# Nanobody edits against an *Aneurinibacillus* antitoxin

The target is the ribbon-helix-helix domain antitoxin of an *Aneurinibacillus* toxin-antitoxin system.

Target sequence: MSEKRMRKSPATAIQREVNKRKKSEWIESAWPVFKAERFEMAGALFDCEANAELTKQEVKQKLDAYLHPKEDKNVNSTN

Starting nanobody, numbered sequentially rather than by an antibody scheme: QVQLVESGGGLVQPGGRLRLSCAASGFTDDGYSMQWYRQSPGTERELVAAILMGGDFIDYGDSVKGRFTISRDNAKTTVYLEMNSLKPEDTATYYCSARRRSARYWGRGTQVTVSS

Here is the predicted structure of the unmutated complex.
Amino acid sequence: MSEKRMRKSPATAIQREVNKRKKSEWIESAWPVFKAERFEMAGALFDCEANAELTKQEVKQKLDAYLHPKEDKNVNSTN
Amino acid sequence: QVQLVESGGGLVQPGGRLRLSCAASGFTDDGYSMQWYRQSPGTERELVAAILMGGDFIDYGDSVKGRFTISRDNAKTTVYLEMNSLKPEDTATYYCSARRRSARYWGRGTQVTVSS
């Protein structure tokens, strides 16, 4: 288990989104999780390294930005 | 303007092979993907294969895995579909498609007929 480095005990927000998965796993889950085609997810994660690990939230953000690039997100506080 | 031009369709006997090509023009970089779809009369359009032009992703529909191979040229402007072990069920109009973000483009299609 890779992990989170230190205090491994994920107590807060517990687990809802601390799980990271490989890029390939998110591509495989594109339809059940996001209702997206696998090639759409692969495109959205194009700039990630092959062995990158991402949370669901990071993937959702990349997918939304990929599919709707002209939408103004406005809020700059990190995305 | 983006244009997609398919070629290579035709009539072939069962067990035969064909190679389809799709030339893409109008893209300014390789930040898009290309797909082959097919459709028989009375059915929905079905994804056959997909490839990222600027990455290492390839995928196939279940009914063609092991028989069809998608590839692209070194210039990343043309994709190919090598179809082997063709069956009458593969008879369809094959459409090239390109996807750049939310935009999708379609070719006019090329007919593949596998006659038993």
């Amino acid at each position: 288990m890779s992990e989170k480095r230190m205090r491994k005990s994920p107590a807060t927000a517990i687990q809802r989104e601390v799980n990271k998965r490989k890029k390939s796993e998110w591509i495989e889950s594109a339809w059940p999780v996001f209702k997206a085609e696998r090639f759409e997810m692969a495109g959205a994660l194009f700039d990630c390294e092959a062995n990158a690990e991402l949370t669901k939230q990071e993937v959702k953000q990349k997918l939304d930005a990929y599919l709707h690039p002209k939408e103004d997100k406005n809020v700059n506080s990190t995305n | 303007q983006v244009q997609l031009v398919e070629s290579g369709g035709g009539l072939v006997q069962p067990g035969g092979r064909l190679r389809l090509s799709c030339a893409a023009s109008g893209f300014t970089d390789d930040g898009y993907s290309m797909q082959w779809y097919r459709q028989s009369p009375g059915t929905e359009r079905e994804l056959v294969a997909a490839i990222l032009m600027g990455g290492d992703f390839i995928d196939y529909g279940d009914s063609v895995k092991g028989r069809f191979t998608i590839s692209r040229d070194n210039a990343k402007t043309t994709v190919y579909l090598e179809m082997n072990s063709l069956k009458p069920e593969d008879t369809a109009t094959y459409y090239c498609s390109a996807r750049r973000r939310s935009a999708r483009y379609w070719g006019r299609g090329t007919q593949v007929t596998v006659s038993s």

Every structure and binding outcome here is computed, and none is measured.

## CDR1, CDR2 and the tip of CDR3

Assuming the binder acquires arginine in place of Gly31, the complex is predicted to be about as stable as before. This CDR1 glycine has no steady contact with the target, whereas arginine reaches the target's Phe46 and forms a salt bridge with its Asp47. The new contacts bring no clear gain, and the starting design remains the baseline.

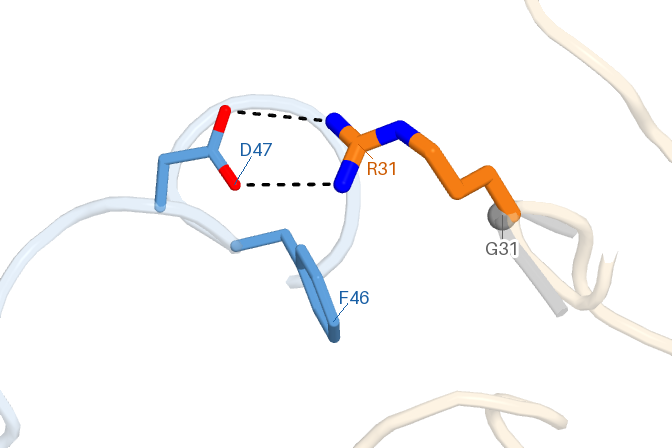
Arginine in place of Gly31 near the target's Phe46 and Asp47, with the old residue gray, the new one orange and the target blue. These views use one predicted model apiece and draw its polar contacts as dashes; the text goes by what most predictions agree on, which may be fewer bonds.

Methionine in place of Asp59 weakens predicted affinity. In the baseline, this CDR2 aspartate forms a salt bridge with the target's Arg38. The mutant cannot be placed confidently on the target, plausibly because an uncharged side chain leaves that arginine without its partner. Asp59 stays.

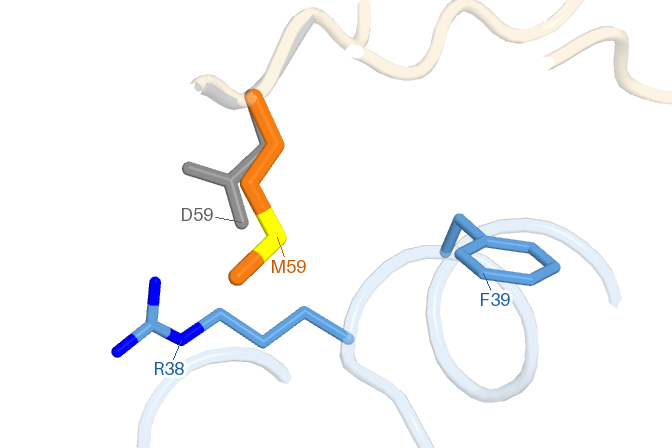
Methionine in place of Asp59, laid onto the baseline pose beside the target's Arg38 and Phe39.

Applied to CDR2, methionine in place of Leu52 is predicted to be neutral for binding. Leucine rests against the target's Ala42 and Gly43, while methionine keeps only the Gly43 contact. These small helical residues seem to accept either hydrophobic side chain, and the baseline keeps leucine.

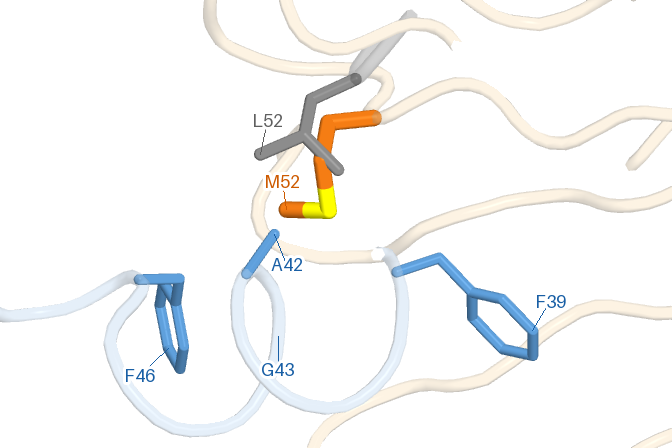
Methionine in place of Leu52, with the target's Phe39, Ala42, Gly43 and Phe46.

For proline in place of Arg101, the model expects binding to hold. The arginine, in CDR3, lies against the target's Pro69. In the mutant the binder shifts, and its proline meets the target's Tyr66 instead. A long, charged side chain appears dispensable here, but the edit is not adopted.

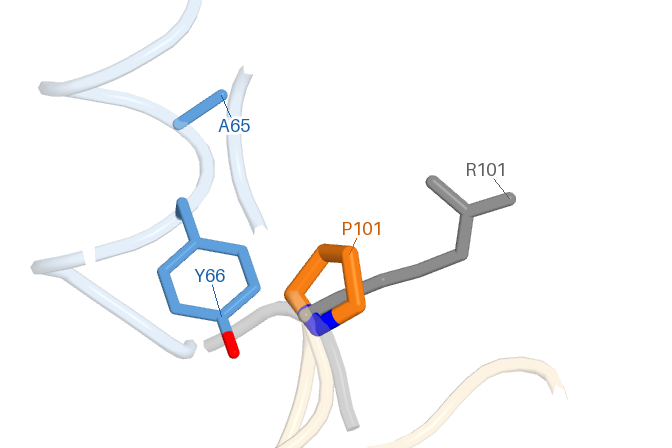
Proline in place of Arg101 near the target's Ala65 and Tyr66, with the old binder laid onto the new pose.

With glycine in place of Ala50, the complex is predicted to be less stable. The methyl group of this CDR2 alanine sits against the target's Phe39, and without it no reliable pose emerges. Glycine may leave a gap beside the ring or make the binder's backbone more flexible. Alanine is retained.

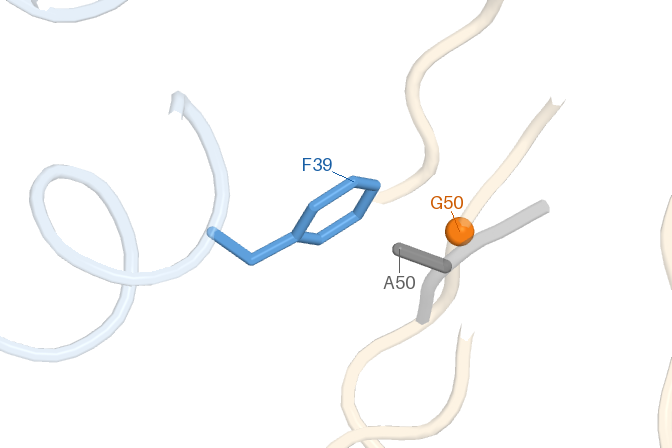
Glycine in place of Ala50, beside the target's Phe39.

Phenylalanine in place of Asp59 lowers predicted affinity. The binding mode again becomes uncertain. An aromatic ring can in principle stack against an arginine, but here it apparently cannot substitute for the salt bridge to the target's Arg38. The baseline is unchanged.

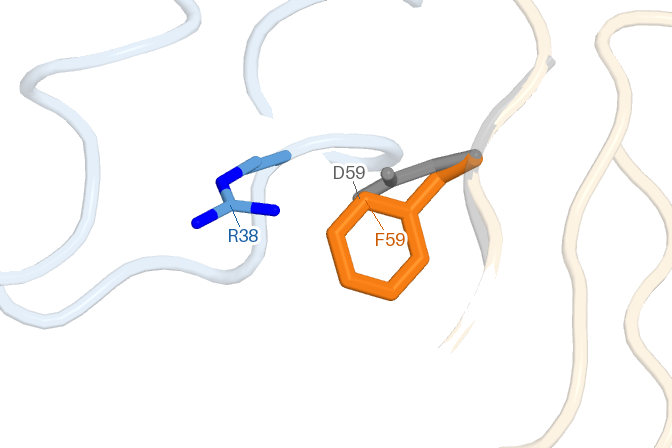
Phenylalanine in place of Asp59, laid onto the baseline pose next to the target's Arg38.

In CDR1, histidine in place of Asp30 is predicted to make little difference to binding. Neither residue makes steady contact with the target, which probably explains why removing the negative charge matters so little. The edit is set aside.

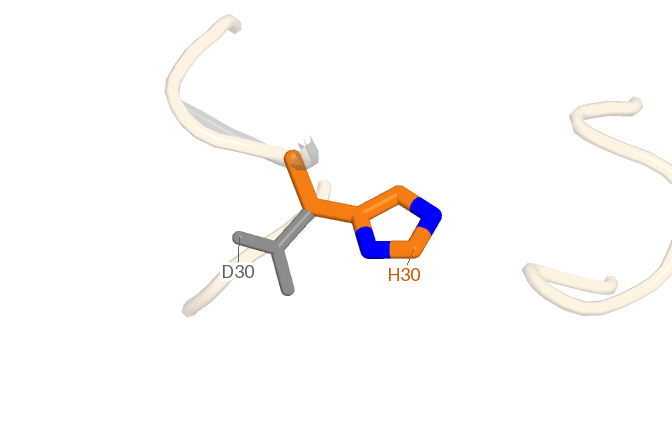
Histidine in place of Asp30, with the old binder laid onto the new pose and no target residue close enough to draw.

## CDR3 and neighboring loops

For asparagine in place of Ser102, modelled binding holds steady. The CDR3 serine touches the target's Leu67. The mutant settles into a shifted pose, where asparagine contacts the target's Pro69 and its backbone hydrogen bonds to the backbone of the target's Tyr66. The binder's Arg101 meanwhile loses Pro69, so gains and losses may cancel. Ser102 stays.

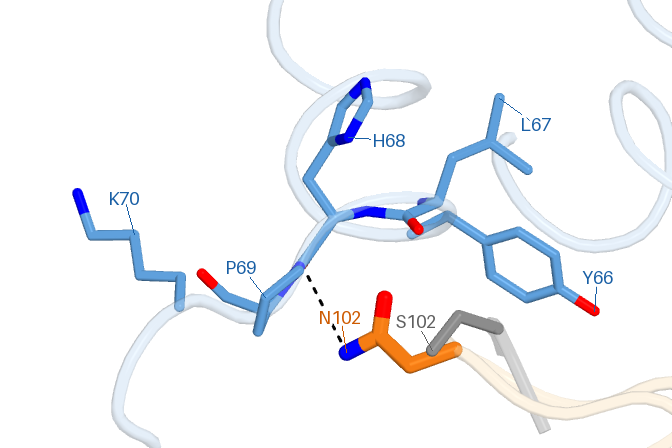
Asparagine in place of Ser102, alongside the target's Tyr66, Leu67, His68, Pro69 and Lys70.

If the binder acquires valine in place of Arg99, the predicted complex is less stable. This CDR3 arginine lies against the target's Phe39 and Glu40 and forms a salt bridge with the latter. The mutant has no dependable pose. Valine is probably too short to cover the same surface, and it offers the glutamate no polar partner. The baseline stands.

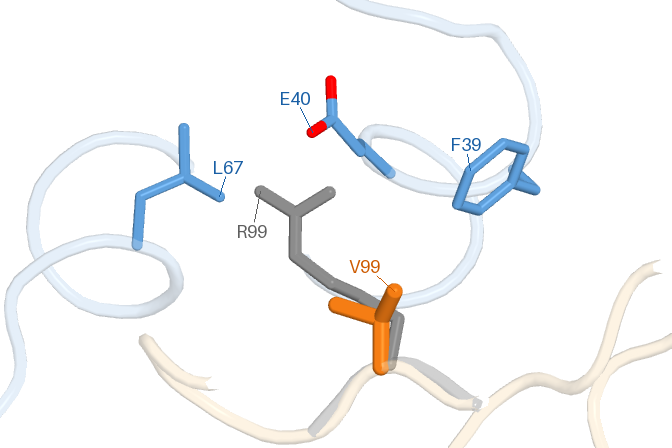
Valine in place of Arg99, laid onto the baseline pose with the target's Phe39, Glu40 and Leu67.

Tyrosine in place of Gly55, isoleucine in place of Arg101 and leucine in place of Ser102 together leave predicted affinity about as it is. In the baseline, Gly55 of CDR2 grazes the target's Phe46, while the two CDR3 residues contact its Pro69 and Leu67, respectively. The mutant's placement is uncertain, so the result is doubtful and says little about any one side chain. None of these edits is kept.

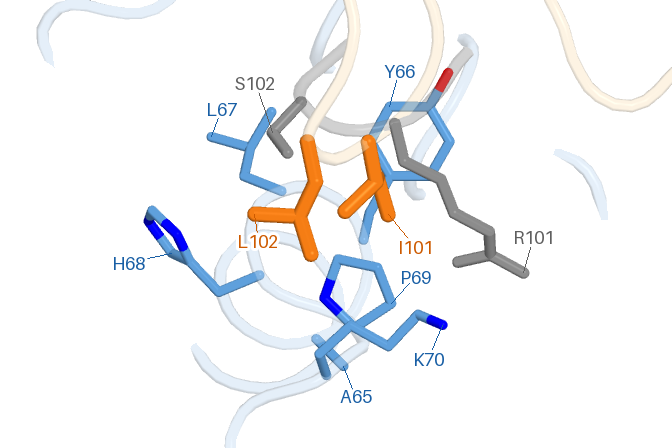
Isoleucine in place of Arg101 and leucine in place of Ser102, laid onto the baseline pose near target residues Ala65 through Lys70.

Applied to CDR3, isoleucine in place of Arg104 is predicted to be neutral. Arginine only brushes the target's Phe39, and isoleucine makes no lasting contact. There seems to be little to lose by removing the arginine, and the starting design is still the baseline.

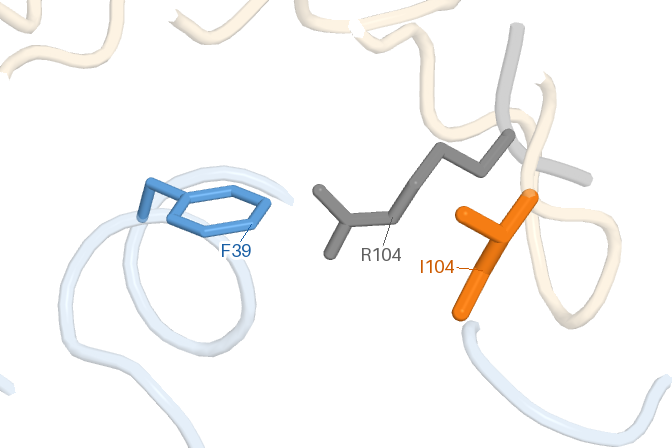
Isoleucine in place of Arg104, near the target's Phe39.

For arginine in place of Gly31, glycine in place of Arg101 and tyrosine in place of Arg104, the model expects binding to rise. Arg31 has no steady contact in this mutant. Gly101 gives up the arginine's packing against the target's Pro69 and only skims Tyr66, Leu67 and Pro69. Tyr104, replacing a residue at the fringe of the target's Phe39, hydrogen bonds to its Glu40. That bond may help, but the gain cannot be assigned to one edit. All three enter the new baseline.

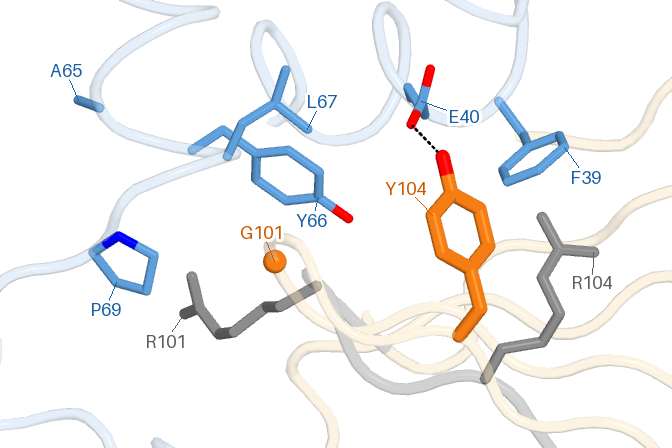
Glycine in place of Arg101 and tyrosine in place of Arg104, with the target's Phe39, Glu40, Ala65, Tyr66, Leu67 and Pro69.

## Around the target's Phe39

Assuming the binder acquires leucine in place of Phe27, the complex is predicted to be less stable. Neither side chain at this CDR1 position steadily touches the target, yet the binder's Arg99 loses its contact with the target's Phe39. The effect looks indirect, perhaps because the phenylalanine supports the shape of the binding loops. Phe27 is retained.

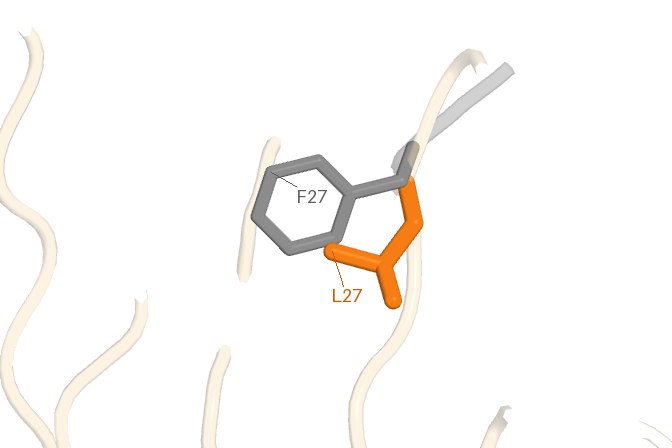
Leucine in place of the binder's Phe27, with the old binder laid onto the new pose and no target residue within drawing range.

Asparagine in place of Ala50 sharply weakens predicted affinity. Alanine's contact with the target's Phe39 gives way to an unresolved binding mode. A larger, polar amide probably crowds the ring and is costly to bury. Together with the glycine mutant, this suggests a snug space suited to a methyl group, and alanine stays.

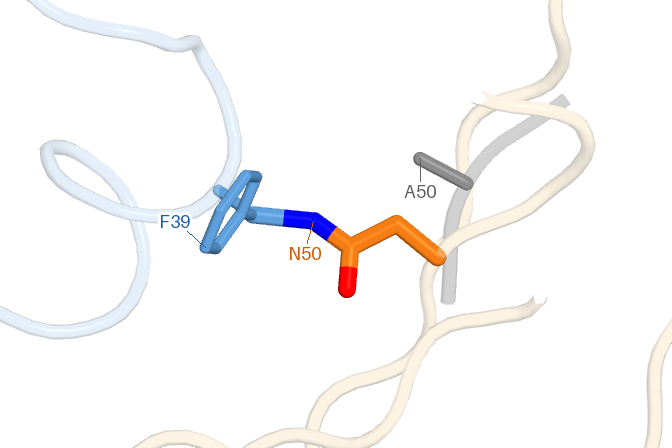
Asparagine in place of Ala50, next to the target's Phe39.

Applied to this baseline, valine in place of Ala103 is predicted to benefit binding. Neither residue has a steady contact with the target, so the contacts do not explain the gain. A branched side chain might stiffen CDR3, though this is conjecture. Val103 joins the baseline.

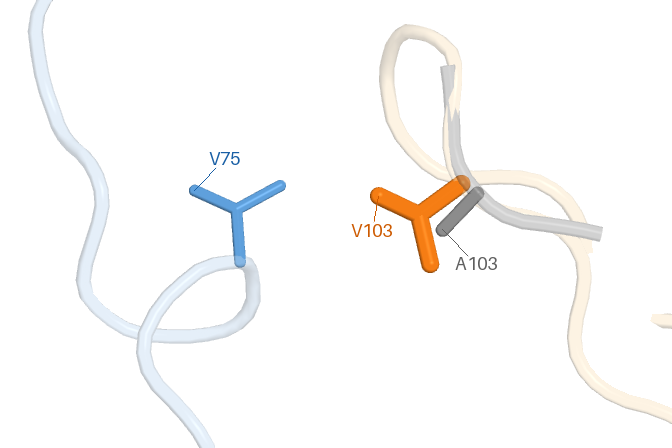
Valine in place of Ala103, with the target's Val75.

For tyrosine in place of Arg99, the model expects binding to rise greatly. Tyrosine keeps the arginine's packing against the target's Phe39 and Glu40, extends it to Leu67, and replaces the salt bridge to Glu40 with a hydrogen bond. Elsewhere, the binder's Arg31 gains a hydrogen bond to the backbone of the target's Gly43, while the binder's Ser102 loses its backbone-to-backbone bond with Leu67. Read alongside the valine mutant, this suggests that position 99 needs reach and a hydrogen bond donor rather than a positive charge, with the ring adding hydrophobic cover. Tyr99 is carried forward.

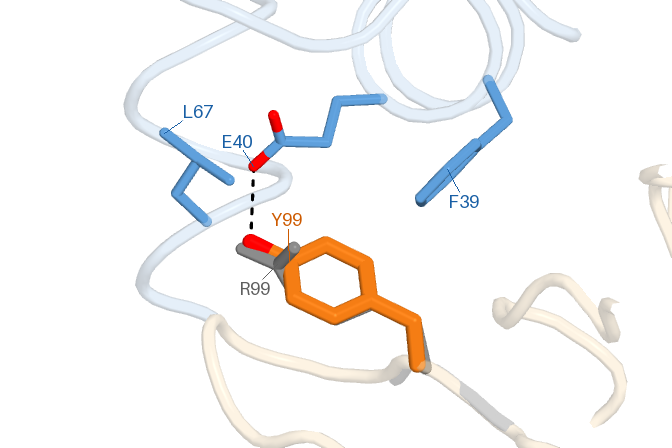
Tyrosine in place of Arg99, among the target's Phe39, Glu40 and Leu67.

With threonine in place of Asp59, the complex is predicted to be far less stable. The baseline aspartate both lies against the target's Arg38 and pairs with its charge, and the mutant yields no trustworthy pose. Threonine is polar and close to aspartate in size, but uncharged like methionine and phenylalanine. The negative charge thus appears to be what matters, and Asp59 stays.

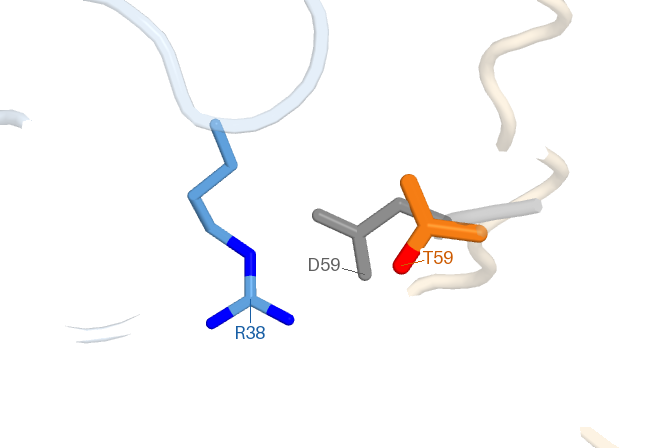
Threonine in place of Asp59, beside the target's Arg38.

Isoleucine in place of Ser33 reduces predicted affinity. The CDR1 serine lightly touches the target's Phe39 and Tyr66, whereas isoleucine presses against Phe39. Nearby, the binder's Asp30 gains contact with the target's Phe46, and the binder's Arg31 meets Tyr66 and makes a backbone hydrogen bond with it. However, the binder's Ala50 and Tyr104 both lose Phe39, and its Tyr99 loses Leu67. The added bulk seems to disrupt central packing that the new CDR1 contacts cannot replace. Serine is kept.

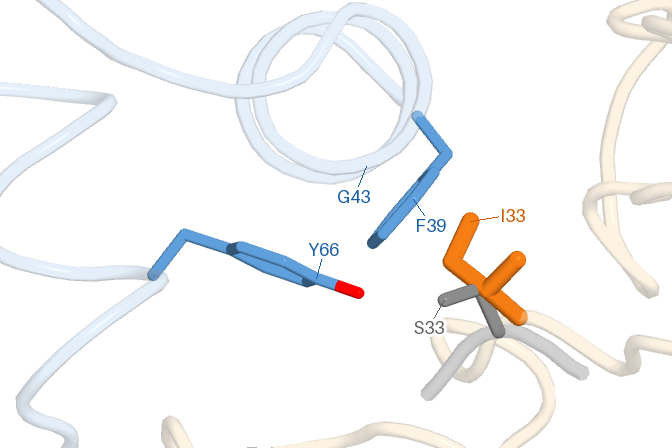
Isoleucine in place of Ser33, with the target's Phe39, Gly43 and Tyr66.

In CDR3, leucine in place of Tyr104 is predicted to be strongly detrimental to binding. In the current baseline, the tyrosine lies against the target's Phe39, and with leucine the binder cannot be positioned with confidence. Isoleucine here was no improvement on arginine either, suggesting that an aliphatic side chain cannot supply what the aromatic ring and its hydroxyl do. Tyr104 is retained.

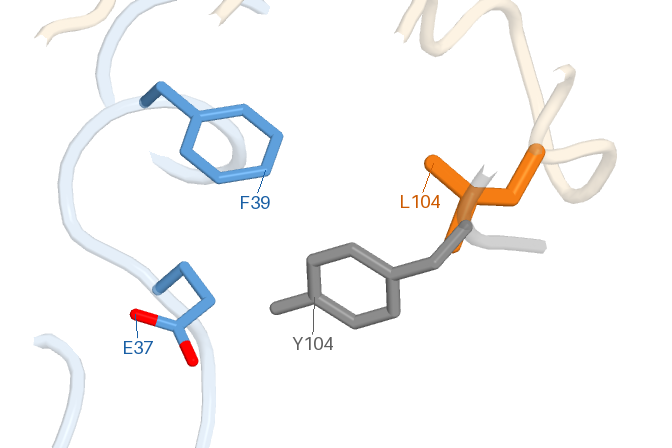
Leucine in place of Tyr104, near the target's Glu37 and Phe39.

## The interface as a whole

The best design carries Arg31, Tyr99, Gly101, Val103 and Tyr104. It has a confidently modelled interface and is predicted to bind far better than the starting nanobody.

Its sequence is: QVQLVESGGGLVQPGGRLRLSCAASGFTDDRYSMQWYRQSPGTERELVAAILMGGDFIDYGDSVKGRFTISRDNAKTTVYLEMNSLKPEDTATYYCSAYRGSVYYWGRGTQVTVSS

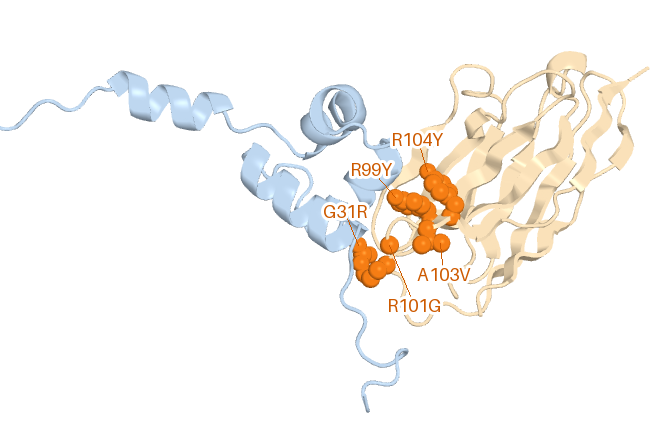
The whole final complex, with the target pale blue, the binder pale orange and the side chains that differ from the start as orange spheres.

The predictions favor a binder that closely surrounds the target's Phe39, here with Gln35, the framework residue Leu47, Ala50, Phe57, Tyr99 and Tyr104. They favor alanine at binder position 50, a small residue at 33, and tyrosines at 99 and 104, with Tyr99 also reaching the target's Leu67 and hydrogen bonding to its Glu40. The target's Arg38 calls for a negative partner, supplied by Asp59.

Hydrophobic CDR2 side chains cover the adjoining surface: Leu52 meets the target's Ala42 and Gly43, and the untested Phe57 spans its Ile27, Arg38 and Ala42 as well. At the edges, the binder's Arg31 contacts the target's Phe46 and the backbone of Gly43, and the binder's Ser102 hydrogen bonds to the backbone of Leu67. Positions 31, 101 and 102 appear more tolerant of change. The binder's Phe27 and Val103 are favored despite lacking steady target contacts.

The predictions argue against removing the charge at binder position 59, shrinking or enlarging Ala50, adding bulk at 33, or placing an aliphatic side chain at 99 or 104. New contacts at the rim are not expected to make up for disturbed packing around the target's Phe39.